# Recognition of a Hoeflea PilZ domain-containing protein by a nanobody

The target, a PilZ domain-containing protein from Hoeflea: MQPKKHALTQLGENRSPNRVYARRDTNCPVIVHVRKRNAEERIAVPSWMVNICEDGCLITSDYLPYKVEDVYIIIPGFGSKVHGLVKNQGKFTLNIKFSTLLPADIVDKVARIKTIAKT

The starting nanobody (VHH): EVQLVESGGGLVQPGGSLTLSCAASGFTSSIDIYAWYRQAPGKKRELVAGVLRRGRTRYMDSVKGRFTISRDNAKNSVYLQMNSLRAEDTAVYYCAAWEAVNVAAMKYYWGQGTLVTVSS

Folding the sequences together gives this model.
């Protein structure tokens, strides 16, 4: 199996050959607080979480500063911000590795979120 | 008080087209995310399409290539162009909007819904 350029990778995009946990697709808006390399401040970036697993997630947004080093993410159903390091950054994407593992049941709940609470 | 008002629903034949519109008013800051959701009878409400402030979009797989979401920030409006409609697209369509108010909170809003019926 070629981990980089086989047909499934080109059809399924940025798959990692070293992933331990299965990624679950999600349609979840999130707030991501990004920090650039060599910066102290964080900015809030409204985003979508594209998928998630116990040790990471894929985020897409329509604007990201260069060289994002780390993030805090507010994940629905989890009681606090989750810290992560940026493993890869595209023009509109962040691949995040969480600093601590999330419980599998929380990951599964996030993946099932299809509705927004009424105002 | 924020209000979202949908329009453009109706009866259309398979293969036809409709444009849904949603106008937002009464918000205290600008809307960060607009989305369209739909709910067919007996089904869970599902995301159809969403658009971020600068125009990046997300679509459910079954509508990719057929539906196009767009927003006009000057008019505080979001649109859903629906082409090549199928019976499975029959649902009440809801406009949704989010404000990213601060680090701990989003405010989010729903419209009343507009019915789309795709039938021969």

The site included target strand residues P29, I31, H33, P46 and W48, together with loops around N27, D62 and I116. In the starting model, the binder's CDR1 lay against P46 and W48, CDR2 reached the D62 loop, and CDR3 covered P29, I31 and H33.

All structures and binding effects described here were predicted by computation, and none was measured. Numbering runs sequentially along each chain, without an antibody scheme. Each mutant was made from, and compared with, the incumbent, meaning the best design so far.

## CDR2 and its approach to D62 and W48

R54S gave a predicted loss. Binder R54 had rested against target D62 and Y63, with a backbone hydrogen bond to D62. The serine mutant could not be placed reliably, so the value of the long side chain could only be inferred.

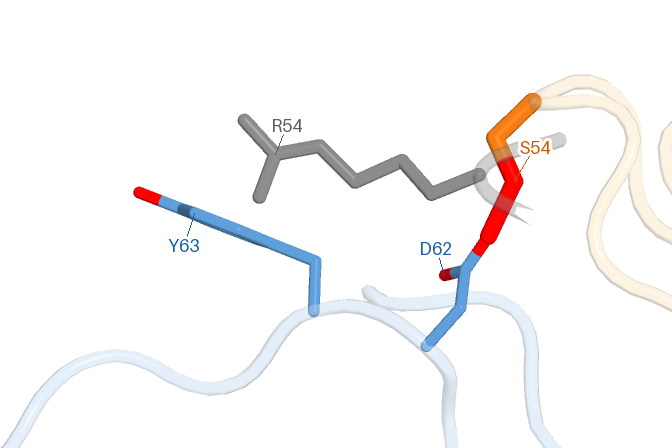
R54S beside target D62 and Y63, with the old side chain gray, the new one orange and target residues blue. Here and below, any dashes link polar atoms that lie close in one sampled model; the discussion ignores those that don't recur across predictions.

V51I left predicted binding essentially unchanged and was not kept. Both side chains only grazed target W48, so the extra methylene probably had little to act on.

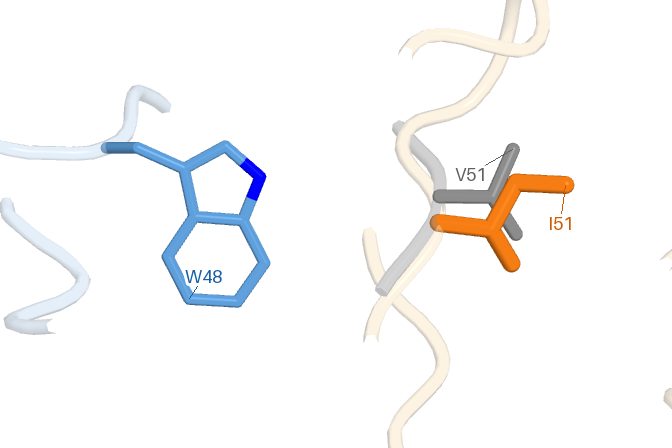
V51I beside target W48.

## The strand surface from P29 to W48

D32L/W98L/E99T brought a large predicted gain and became the incumbent. In CDR1, L32 kept the aspartate's contact with target P46 and added I31. In CDR3, L98 held target P29 but released I116, while T99 brushed I31. Removing carboxylates near a nonpolar patch may have lowered the cost of shedding water, though no swap could be credited alone.

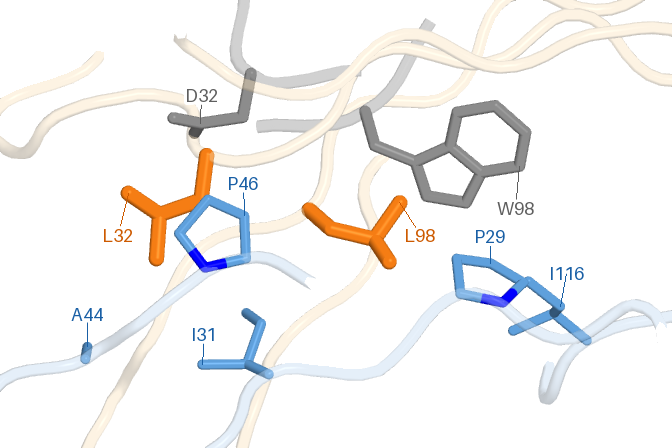
D32L and W98L with target P29, I31, A44, P46 and I116.

L32N/G50A/L52W scored far below the new incumbent, and no dependable complex emerged. Binder L32 had covered target I31 and P46, G50 had skimmed W48, and L52 had nestled among P46, S47, W48, S61 and D62. Polarity at the first position or crowding at the others might have been responsible.

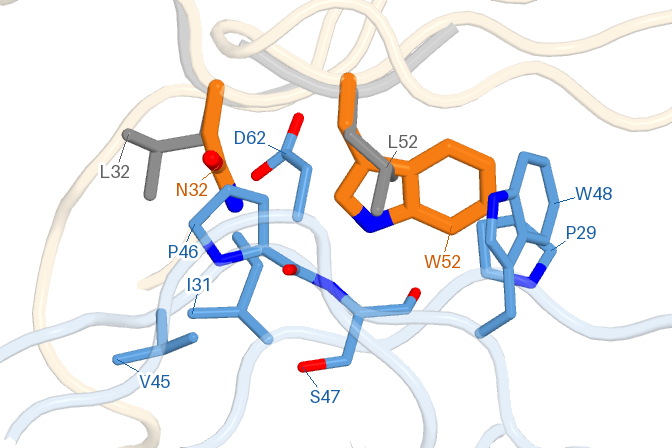
L52W and L32N, overlaid on the incumbent's pose, with target P29, I31, V45, P46, S47, W48 and D62.

A105G was predicted to bind more tightly and was carried forward. The CDR3 alanine had scarcely reached target I74, whereas glycine made a backbone hydrogen bond to target H33. Another backbone bond to that histidine passed from binder N102 to V103, which lost its packing on target H33 and K81. Binder A104 and M106 gained target Y72 and V30, respectively. Glycine's conformational freedom plausibly let the loop settle differently.

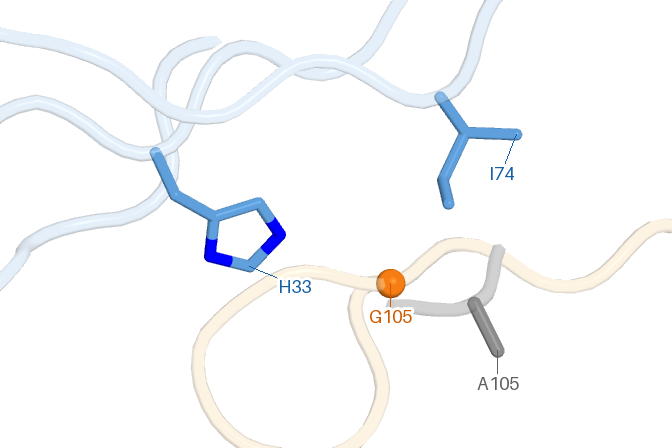
A105G with target H33 and I74.

L52M/V103G/G105T was a poorer predicted binder. M52 touched the same target residues as leucine, and G103 retained the backbone bond to target H33. T105, however, exchanged its own bond for contact with target I74, and CDR1 shifted from target P29 and I31 toward W48. Either change could have contributed.

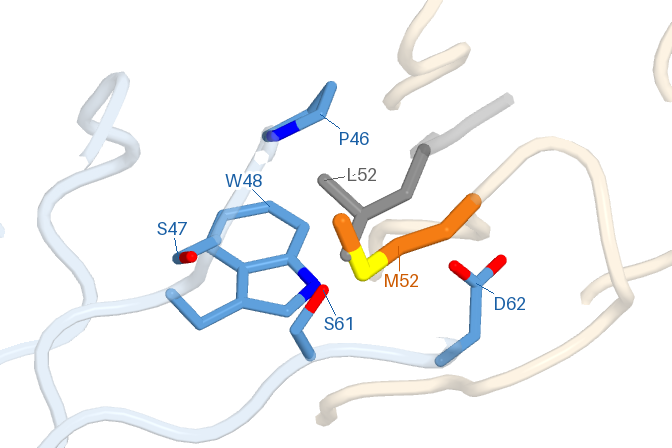
L52M among target P46, S47, W48, S61 and D62.

G55H/T57W/A100F produced a large predicted loss. Binder G55 had formed a backbone hydrogen bond to target D62, T57 had lain at the edge of W48, and A100 had lightly touched I31, H33 and A44. Rings may have been too bulky for these spaces, but the mutant's placement was too uncertain to tell.

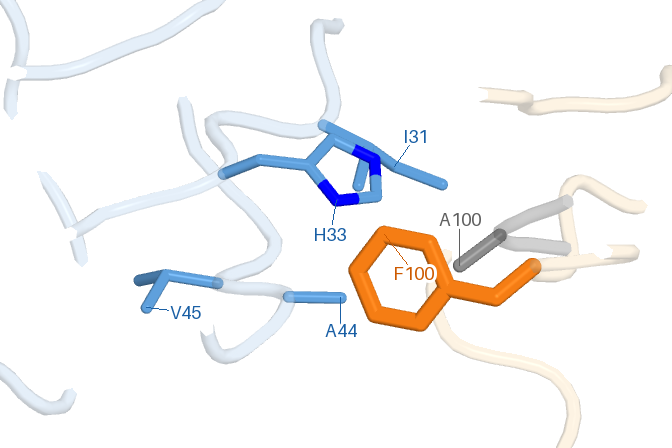
A100F, overlaid on the incumbent's pose, with target I31, H33, A44 and V45.

L32F/L52Y/R53Y was predicted to bind far more weakly, again without a trustworthy arrangement. Binder R53 had been peripheral to target P46 and D62, whereas both leucines had been seated against P46. Their aromatic replacements perhaps needed more room than the surface offered.

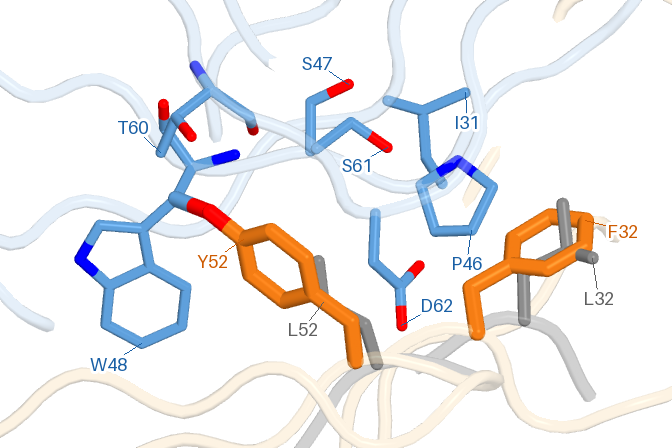
L52Y and L32F with target I31, P46, S47, W48, T60, S61 and D62.

## The D62 loop and the CDR3 contacts

R54V/R56T/A104L scored below the incumbent. In CDR3, L104 added target H33, R42 and K81 to the Y72 contact, although binder V103 lost its bond to H33. In CDR2, V54 no longer reached target Y63, and T56 hydrogen-bonded to D62 but gave up W48, S61 and F92. The added packing apparently did not repay these losses.

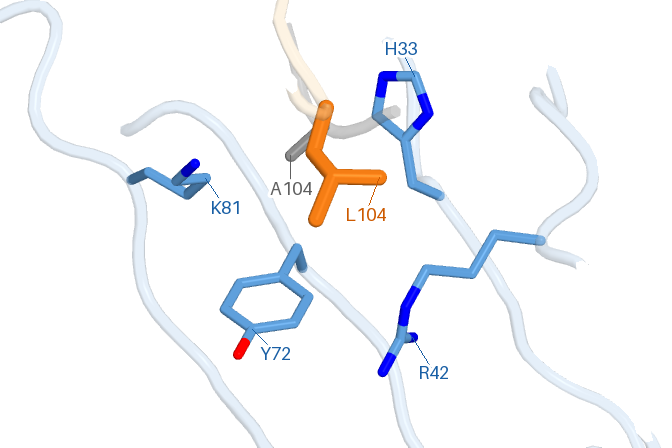
A104L with target H33, R42, Y72 and K81.

T99V/V103G/G105T was a much poorer predicted binder. V99 lost the threonine's faint contact with target I31, while G103 preserved its backbone bond. T105 lacked glycine's bond to target H33, and binder A104 left target Y72. This again suggested a preference for glycine at 105, though the contacts did not clearly explain the size of the loss.

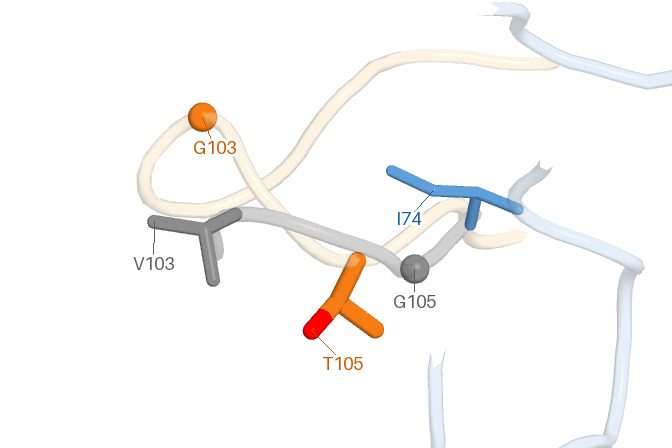
V103G and G105T near target I74, with the incumbent overlaid on the mutant's pose.

With R53Y/L98I/G105N came a predicted loss. Y53 stayed as peripheral as the arginine, and I98 added target I31 to P29. N105, like threonine before it, made no bond to target H33, and binder A104 again parted from Y72. Position 105 was thus a likely contributor, although it was not isolated.

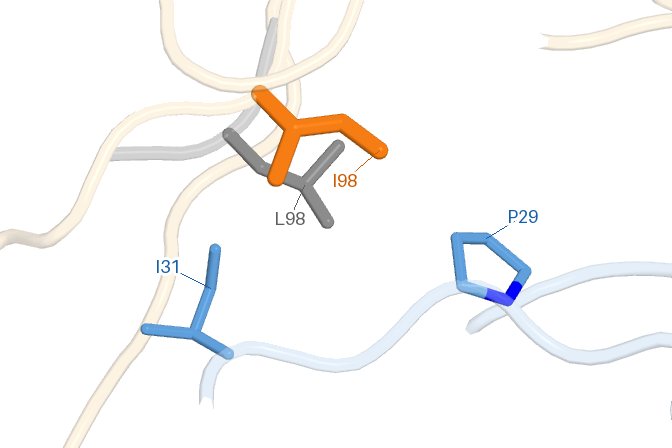
L98I with target P29 and I31.

## CDR1 and CDR2 around P46, W48 and N27

Y34M scored about level with the incumbent, which stayed in place. Neither side chain at this CDR1 position engaged the target consistently. Elsewhere, binder L47 gained contact with target W48, and binder R56 formed backbone bonds to W48 and D62, without an evident predicted benefit.

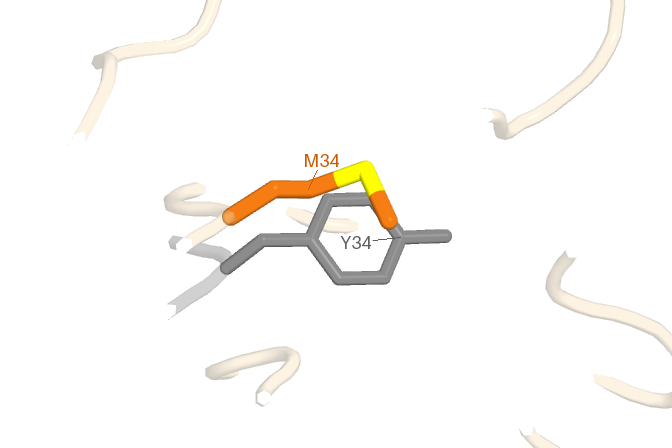
Y34M, with no target residue near enough to be drawn.

L52F/T57S/T99V led to a large predicted loss. F52 lacked leucine's contact with target P46, and S57 and V99 lost marginal contacts with W48 and I31. Binder G55 also lost its bond to target D62, while CDR1 loosened from P29 and I31. Every mutant with an aromatic residue at 52 had fared very poorly, suggesting that a ring disturbed the neighboring loops, though other swaps were always present.

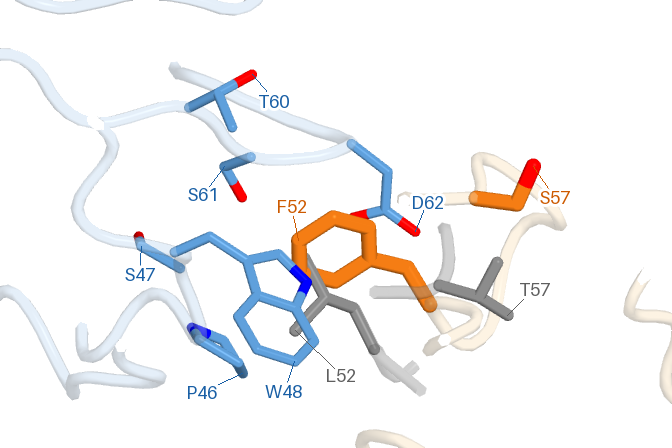
L52F and T57S with target P46, S47, W48, T60, S61 and D62.

I33L was predicted to bind much more weakly. The CDR1 isoleucine had bridged target P29 and P46, whereas leucine met W48 instead, and binder L98 lost P29 as well. Because the two side chains are isomers, the result pointed to shape: branching next to the backbone seemed to suit the space between the prolines.

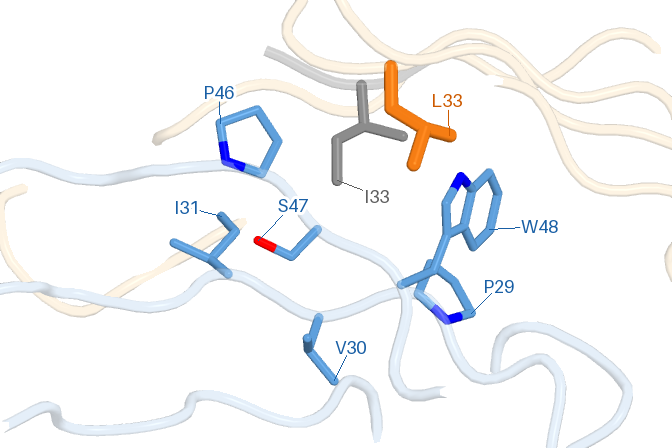
I33L with target P29, V30, I31, P46, S47 and W48.

Y34M/R56L/V103P was a better predicted binder and replaced the incumbent. M34 still had no lasting target contact. L56 gave up target F92 and the hydrogen bond to the S61 backbone, but stayed against W48, S61 and D62. Its backbone bonds to W48 and D62, like the contact of binder L47 with W48, had already appeared with the neutral Y34M and were unlikely to explain the gain alone. P103 kept the backbone bond to target H33. Leucine may have suited the tryptophan ring, or proline may have stiffened CDR3, but these effects were not separated.

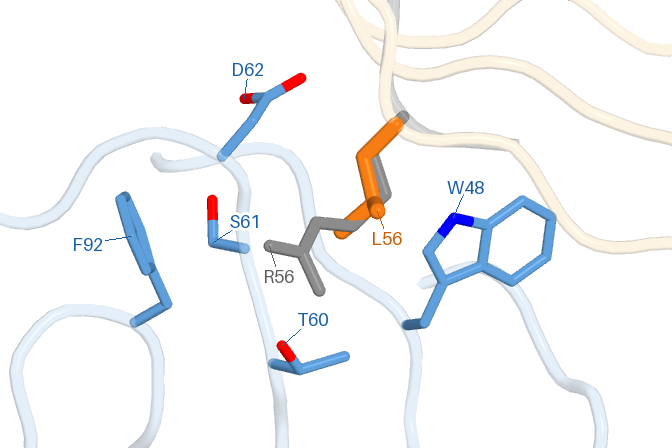
R56L with target W48, T60, S61, D62 and F92.

L32A/R58K/A100E scored below this incumbent. A32 fell short of target A44, and E100 brought a charge against nonpolar I31 and A44. K58 bonded to the backbone of target T26 in place of the arginine's bond to N27. Binder Y59 and P103 also lost their backbone bonds to target N27 and H33, respectively, so the cost may have been spread across the CDRs.

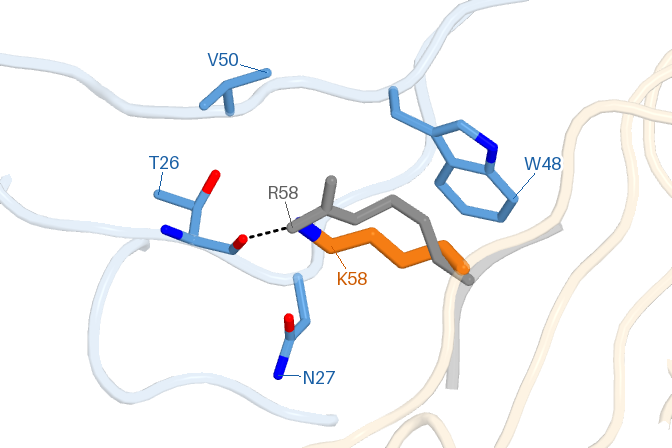
R58K with target T26, N27, W48 and V50.

## The interface as a whole

The best design carried D32L/Y34M/R56L/W98L/E99T/V103P/A105G. It was predicted to bind far more tightly than the start, through a confidently modelled interface.

Its sequence: EVQLVESGGGLVQPGGSLTLSCAASGFTSSILIMAWYRQAPGKKRELVAGVLRRGLTRYMDSVKGRFTISRDNAKNSVYLQMNSLRAEDTAVYYCAALTAVNPAGMKYYWGQGTLVTVSS

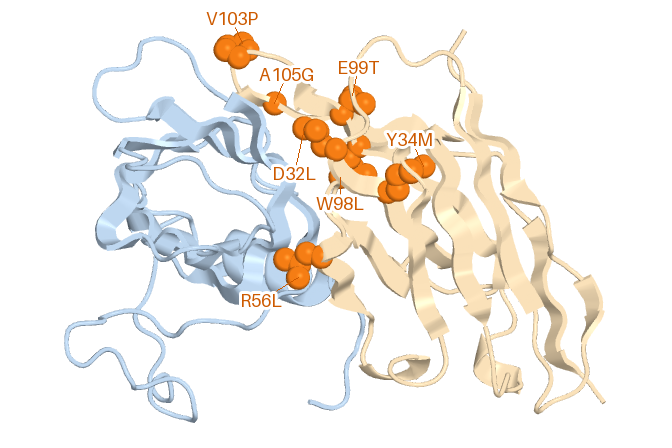
The final complex, with the target pale blue, the binder pale orange and side chains that differ from the start as orange spheres.

Over target P29, I31, A44 and P46, the predictions favored closely fitting aliphatic side chains: binder L32, L98 and especially I33, where even an isomer was costly. Between target P46, W48 and the D62 loop, they favored binder L52, supported by a long R54, a small G55 and L56, the latter three making backbone bonds to D62. Binder L47, R58 and Y59 held target N27. Beside target H33, the preferred CDR3 offered backbone hydrogen bonds from P103 and G105, with direct evidence for the glycine.

The predictions disfavored leucine at binder position 33 and serine at 54. Less certainly, because the swaps came in groups, they also disfavored aromatic residues at 52, polar, small or aromatic residues at 32, threonine or asparagine at 105, and bulk or charge at 100. Overall, they favored side chains that fitted the nonpolar surface while preserving the backbone hydrogen bonds on either side of it.